User: The target is a winged helix-turn-helix transcriptional regulator from a Bacillota bacterium.

Target sequence: MRELVRVYKALSDESRLRILAALADTRYGVCDLARHLGLSQPTLSHHLKILRDTGLVSAERDGPSTYCTLNAEAFERYGICIDKLLTRCRQTAWKTTTE

Starting nanobody, numbered sequentially: QVQLVESGGGLVQAGGSLRLSCAASGRPISDYAMGWFRQAQGKEREFVATILGRLGRTYYTNSVKGRFTISRDDATNTVYLQMNSLKPEDTAIYYCAALSGGGGGDYFREGEYPYWGQGTQVTVSS

Predicted complex (target, then binder):
Amino acid sequence: MRELVRVYKALSDESRLRILAALADTRYGVCDLARHLGLSQPTLSHHLKILRDTGLVSAERDGPSTYCTLNAEAFERYGICIDKLLTRCRQTAWKTTTE
Amino acid sequence: QVQLVESGGGLVQAGGSLRLSCAASGRPISDYAMGWFRQAQGKEREFVATILGRLGRTYYTNSVKGRFTISRDDATNTVYLQMNSLKPEDTAIYYCAALSGGGGGDYFREGEYPYWGQGTQVTVSS
């Protein structure tokens, strides 16, 4: 119960939902993700730490860059349907930036 | 980086089926948007199908919906294109492509994909 509450608190943020929407489609290097979302790197690092502490996002160094990926198994473990979550995010709050 | 090798092309009669394979090495394909594109002689390369990221969402161009199925096997790091009810209009070189991060979310546009295979020829005779 408390672990689930922490997960839902991590999901209760516009920027973190945008991060998850991007990672649902591909992995991202941290710099590329910040640029894609229009966030400063310190701001992105803050949000990524929250998501990583819950296990929803993983980070891994690959050469000179750190890459972020969505941990689909963590969502399944918490019983969260990420497709439905991201559909609302894409439909109401965010539009894909150009093309 | 990821390297892509297509196979499975050939000559088939109209109404027939083929399954194309795209073997990837270097990185897990679940990290990428994986796409199939095709180029008929004298035409520009066009989008056929894509399978996205860890959730495996799929999209198809309208002319192949219901006939083609994109899938993948993460254990063998391979993407497939099952092509059924083939028509002469499907004759083309088919290319596998991969996209990691950065693109503006336009997985249908060939210019967004930095990684490509060599292509495999599909010929559908009438």

Advisor: All structures and binding outcomes discussed here are computed predictions, not measurements.

User: Binder Arg54 in CDR2 only grazes target Ala24, Thr69 and Leu70. If Arg54Ile were the only change, would binding remain the same?

Advisor: No, it is predicted to increase, and this variant becomes the incumbent. Ile54 rests against target Ala72 and forms a backbone hydrogen bond with Ala24. A compact hydrophobic side chain probably suits this largely nonpolar patch better than a long, charged one.

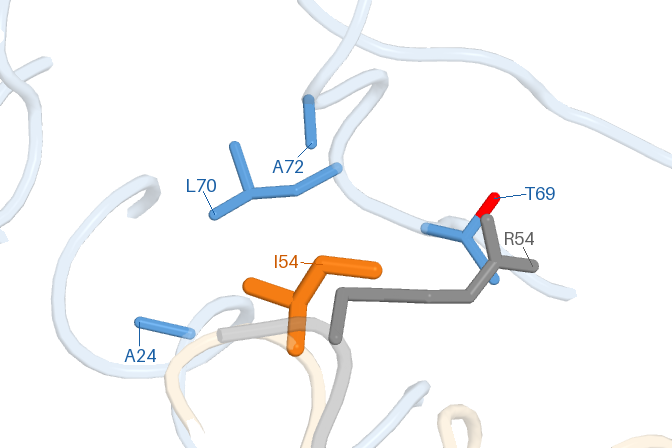
Arg54Ile, with the old side chain gray, the new one orange, and target Ala24, Thr69, Leu70 and Ala72 blue. In every panel, a dashed line is a polar contact in that particular model; the text follows the consensus of the predictions, so the two can differ.

User: Binder Gly102 in CDR3 brushes target Tyr28 and Asp32. Does Gly102Thr enhance binding?

Advisor: No, predicted binding is essentially unaltered, so the incumbent stays. Threonine makes the same faint contacts, and new hydrogen bonds elsewhere, to target Arg27 and Asp62, bring no evident benefit.

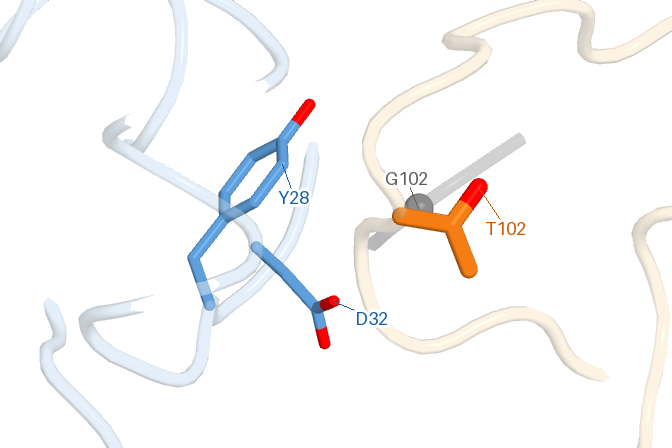
Gly102Thr beside target Tyr28 and Asp32.

User: Binder Asp31 in CDR1 meets target Arg27 through a salt bridge, packing and a backbone hydrogen bond. Binder Tyr107 in CDR3 packs against and hydrogen-bonds to target Asp25. Would Asp31Gln with Tyr107Ile bind weaker or stronger?

Advisor: Stronger, by prediction, and both edits are kept. Gln31 loses the salt bridge but retains the other Arg27 contacts and reaches target Thr69, while Ile107 lies against target Trp94. Binder Tyr32 also engages target Arg27, and binder Gln1 bonds to target Asp62. The added packing may outweigh the lost polar contacts, though neither edit can be credited separately.

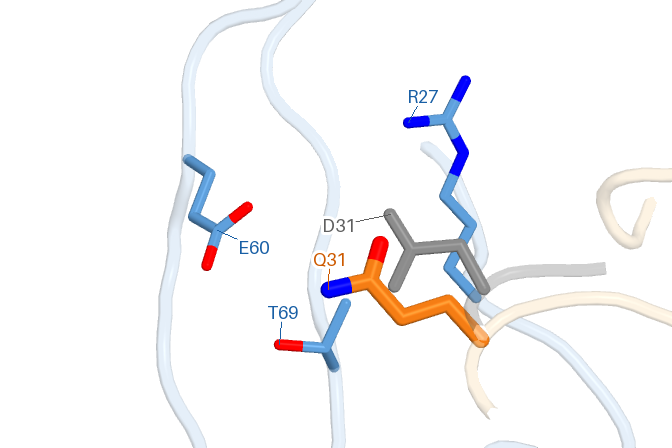
Asp31Gln with target Arg27, Glu60 and Thr69.

User: In the binder's CDR3, Ser100 hydrogen-bonds to target Arg27 and Ile107 contacts target Trp94. With Ser100Trp and Ile107Tyr, would binding remain the same?

Advisor: No, it is predicted to fall sharply, with no reliable binding pose. Tyrosine was accommodated at 107 earlier, so crowding by tryptophan is the likelier cause, though unproven.

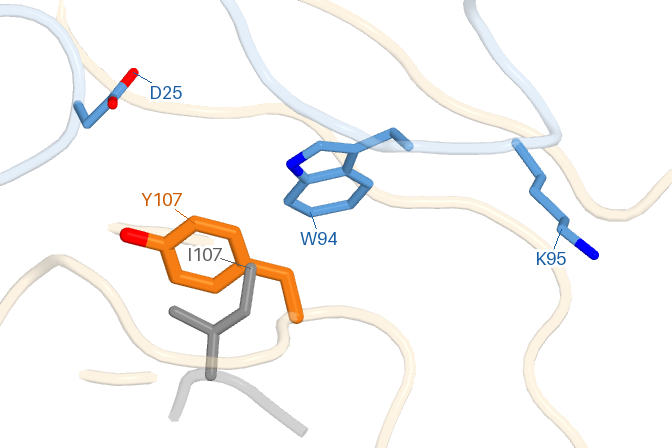
Ile107Tyr with target Asp25, Trp94 and Lys95.

User: Binder Tyr32 in CDR1 hydrogen-bonds to and leans on target Arg27, while binder Arg57 in CDR2 lies against the like-charged target Arg90. Does Tyr32Phe with Arg57Thr enhance binding?

Advisor: No, it greatly reduces predicted binding, and the nanobody cannot be placed with confidence. Losing the tyrosine hydroxyl may cost more than relieving the repulsion gains, but shortening residue 57 could also hurt.

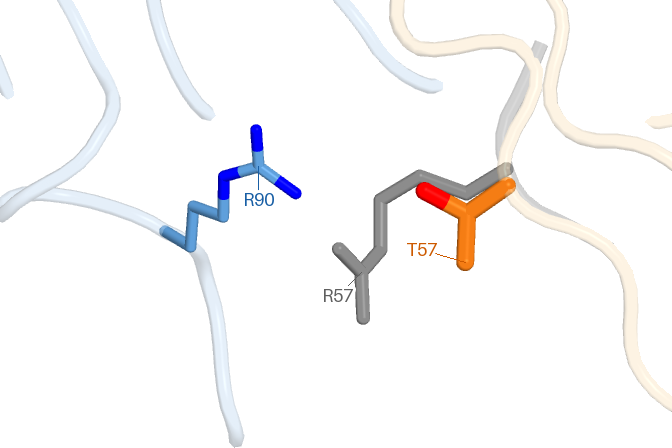
Arg57Thr near target Arg90, overlaid on the earlier design's pose.

User: Binder Gly104 in CDR3 has no consistent target contact. Would Gly104His bind weaker than the incumbent, or stronger?

Advisor: Probably neither; the predictions are roughly equal, and glycine stays. Histidine only skims target Lys95, apparently too lightly to matter.

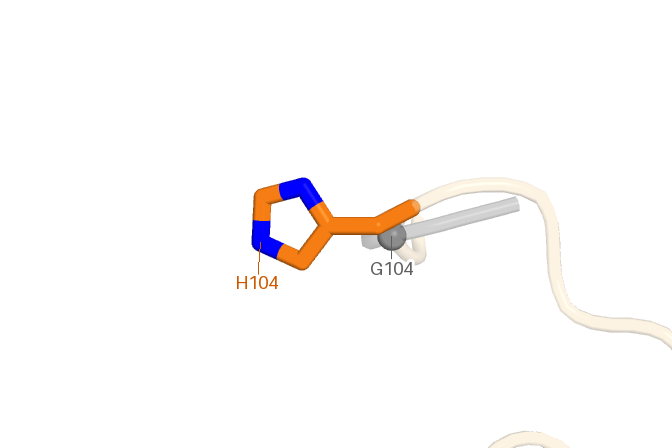
Gly104His, with no target residue near enough to draw.

User: Binder Ile54 sits against target Leu70 and Ala72 and bonds to Ala24's backbone. Binder Tyr115 in CDR3 grazes target Arg27. With Ile54Gln and Tyr115Arg, would binding remain the same?

Advisor: No, it is expected to decrease. Gln54 touches target Leu70 and hydrogen-bonds to its backbone, but loses the Ala24 and Ala72 contacts. Arg115 finds no lasting partner. Either polarity at 54 or positive charge near target Arg27 could be responsible.

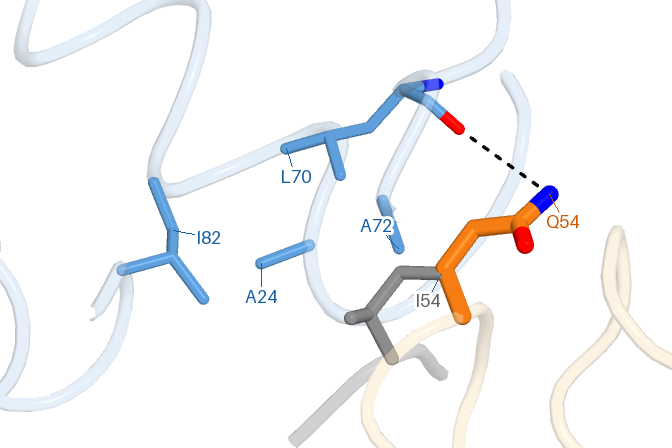
Ile54Gln with target Ala24, Leu70, Ala72 and Ile82.

User: The binder's own Arg27, in CDR1, sits near target Arg27, forms salt bridges with target Glu60 and Asp62, and bonds to Arg61's backbone. Binder Gly101 in CDR3 bonds through its backbone to target Thr26 and Arg27. Does Arg27Lys with Gly101Ser enhance binding?

Advisor: No, modelled binding drops steeply, leaving no dependable pose. Lysine keeps the charge but lacks arginine's broad array of hydrogen-bond donors, and serine may distort a closely fitted backbone. Either could explain the loss.

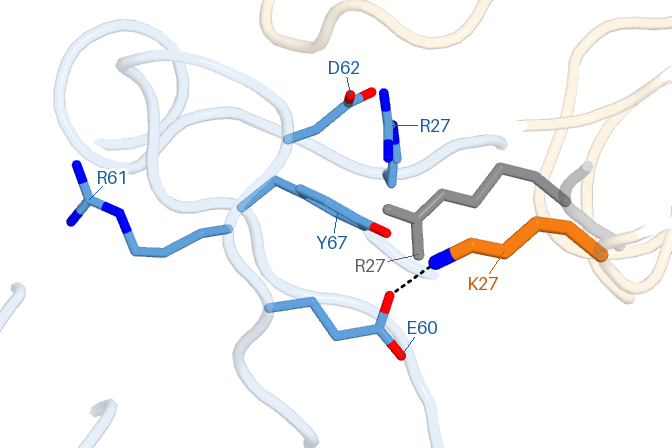
Arg27Lys with target Arg27, Glu60, Arg61, Asp62 and Tyr67.

User: Binder Tyr59 in CDR2 makes no stable contact with the target. Would Tyr59Phe bind weaker or stronger?

Advisor: Neither, going by the prediction, so the incumbent stands. Phenylalanine also stays clear of the target, suggesting the hydroxyl contributes little here.

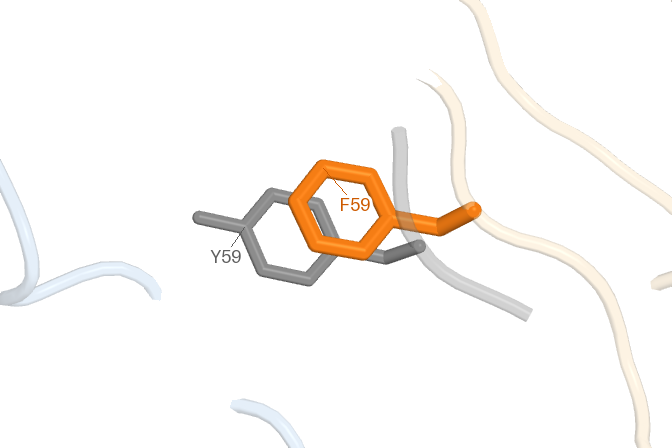
Tyr59Phe, with no target residue within drawing range.

User: Binder Arg27 still pairs with target Glu60 and Asp62. If Arg27Trp were the only difference, would binding remain the same?

Advisor: No, a large decrease is predicted, and no trustworthy pose emerges. This single edit shows that the position matters, probably because a bulky, neutral ring cannot replace salt bridges to two acidic residues.

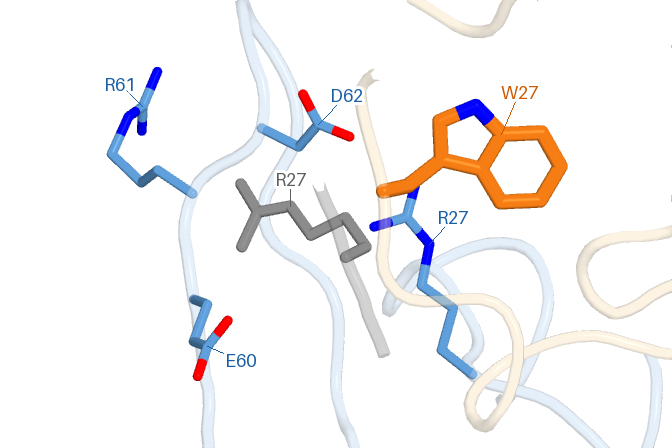
Arg27Trp with target Arg27, Glu60, Arg61 and Asp62.

User: In the binder's CDR1, Gln31 contacts target Arg27 and Thr69, and Ala33 lightly touches target Asp25 and Thr26. Does Gln31His with Ala33Asn enhance binding?

Advisor: No, computed binding is far weaker, and the placement becomes uncertain. A rigid ring at 31 or a larger side chain at 33 might crowd this target loop.

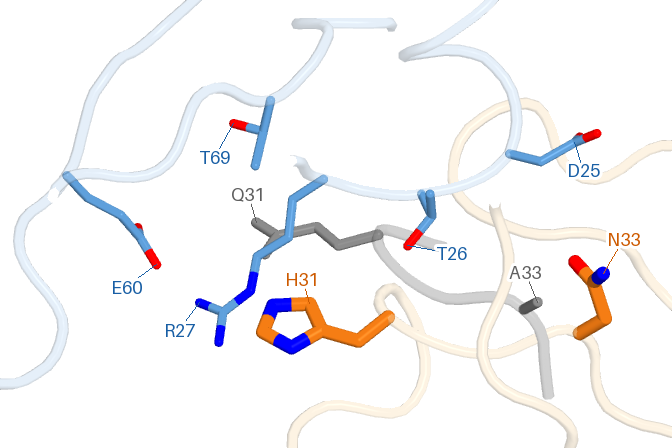
Gln31His and Ala33Asn with target Asp25, Thr26, Arg27, Glu60 and Thr69.

User: In the binder's CDR2, Leu52 rests on target Asp25 and Trp94, and Ile54 on target Leu70 and Ala72. Would Leu52Tyr with Ile54Ser bind weaker or stronger?

Advisor: Much weaker, the prediction says, with no settled pose to inspect. Tyrosine may be too large at 52, while serine probably gives up hydrophobic packing at 54. Their effects cannot be separated.

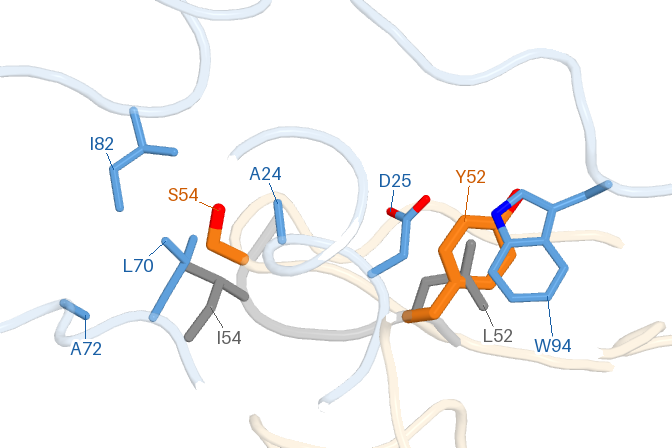
Leu52Tyr and Ile54Ser overlaid on the earlier design's pose, with target Ala24, Asp25, Leu70, Ala72, Ile82 and Trp94.

User: Binder Gly103 in CDR3 has no regular target partner. With Gly103Ser alone, would binding remain the same?

Advisor: No, it is predicted to decrease greatly, and the complex is no longer well defined. Contacts do not explain this; the loop may need a backbone shape that glycine adopts more easily.

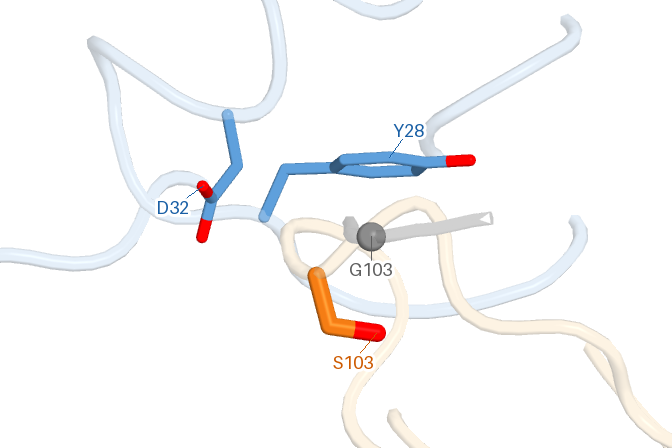
Gly103Ser overlaid on the earlier design's pose, near target Tyr28 and Asp32.

User: In the binder's CDR3, Gly104 remains unengaged, while Phe108 lies against target Thr96 and Thr97. Does Gly104His with Phe108Thr enhance binding?

Advisor: Yes, it greatly enhances predicted binding, making this the incumbent. Thr108 keeps the Thr96 contact and hydrogen-bonds to the backbone of target Thr97, while His104 makes a backbone hydrogen bond to target Lys95. Binder Asp106 gains bonds to Thr97, and binder Ile107 pairs backbones with Lys95. A smaller, polar residue at 108 plausibly lets CDR3 settle along the target's C-terminal tail. Since Gly104His alone was neutral, Phe108Thr appears necessary, though the two may cooperate.

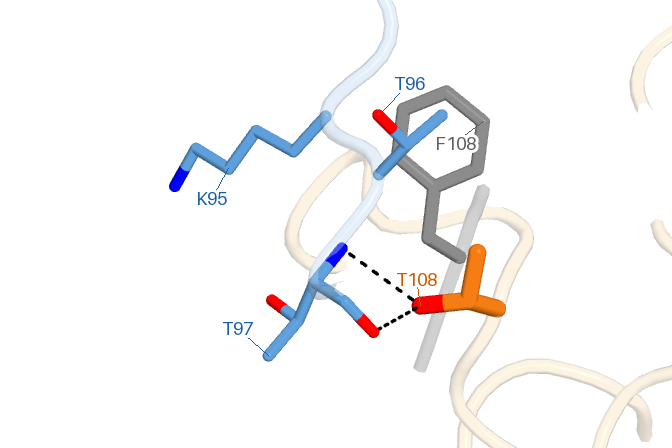
Phe108Thr with target Lys95, Thr96 and Thr97.

User: Binder Arg27 bridges target Glu60 and Asp62, and binder Ser100 hydrogen-bonds to target Arg27. Would Arg27Gln with Ser100Glu bind weaker than the new incumbent, or stronger?

Advisor: Weaker, as modelled. Glu100 forms a salt bridge with target Arg27 and both touches and hydrogen-bonds to Tyr67. However, Gln27 merely brushes target Arg27 and Asp62, and binder Ile54 loses packing against target Ala24. The new contacts probably fail to repay the lost salt bridges.

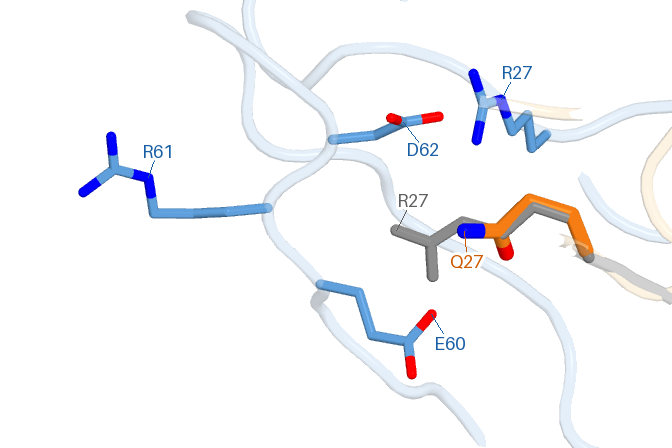
Arg27Gln with target Arg27, Glu60, Arg61 and Asp62.

User: Binder Tyr32 holds target Arg27, and binder Leu55 in CDR2 nestles against target Ala24, Ile82 and Asp83. With Tyr32Asn and Leu55Phe, would binding remain the same?

Advisor: No, a steep decline is predicted. Phe55 keeps leucine's partners, but Asn32 only skims target Asp25, Thr26 and Arg27. Binder Ser100 loses its bond to target Arg27, and target Thr26 trades its bond with binder Gly101 for bonds with Ala33 and Leu99. This rearrangement suggests the missing tyrosine is the problem, although Phe55 may contribute.

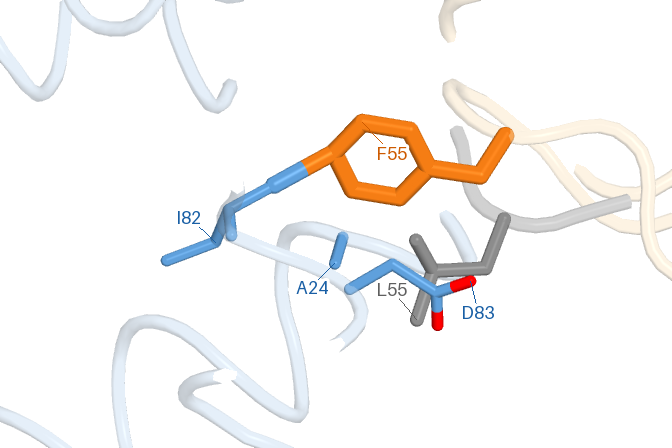
Leu55Phe with target Ala24, Ile82 and Asp83.

User: Which design is best overall?

Advisor: The incumbent carrying Asp31Gln, Arg54Ile, Gly104His, Tyr107Ile and Phe108Thr. It is predicted to bind far better than the starting nanobody, with a confidently modelled interface.

Final sequence: QVQLVESGGGLVQAGGSLRLSCAASGRPISQYAMGWFRQAQGKEREFVATILGILGRTYYTNSVKGRFTISRDDATNTVYLQMNSLKPEDTAIYYCAALSGGGHGDITREGEYPYWGQGTQVTVSS

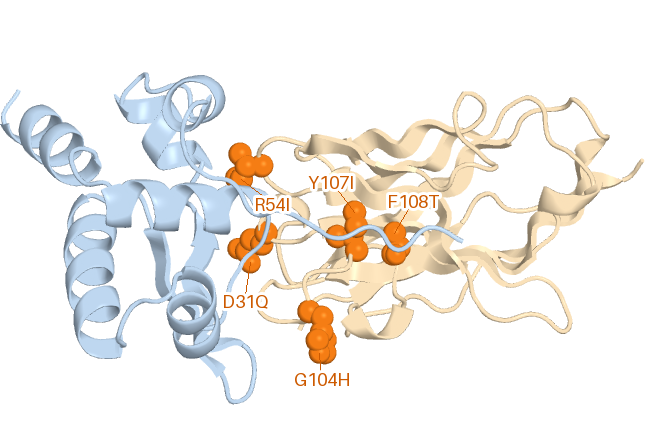
The final complex, with the target pale blue, the binder pale orange and side chains that differ from the start as orange spheres.

User: What does this target want from a binder?

Advisor: The predictions favor arginine at binder position 27, facing target Glu60 and Asp62. They also favor a close fit around target Ala24 through Arg27, with backbone hydrogen bonds from binder Gln31, Gly53, Ile54 and Gly101, and hydroxyl-bearing Tyr32 and Ser100 engaging target Arg27.

In CDR2, aliphatic side chains at 52, 54 and 55 suit the surface around target Ala24, Ile82 and Trp94. In CDR3, the favored arrangement runs residues 104 to 108 along target Trp94 through Thr97, combining backbone hydrogen bonds with hydrophobic Ile107 and small, polar Thr108.

The clearest things to avoid are tryptophan at binder position 27 and serine in place of Gly103, even though that glycine has no steady contact. Paired edits also caution, less conclusively, against other replacements for Arg27, losing Tyr32 or Gly101, polar residues at 54, and extra bulk at 33, 52 or 100.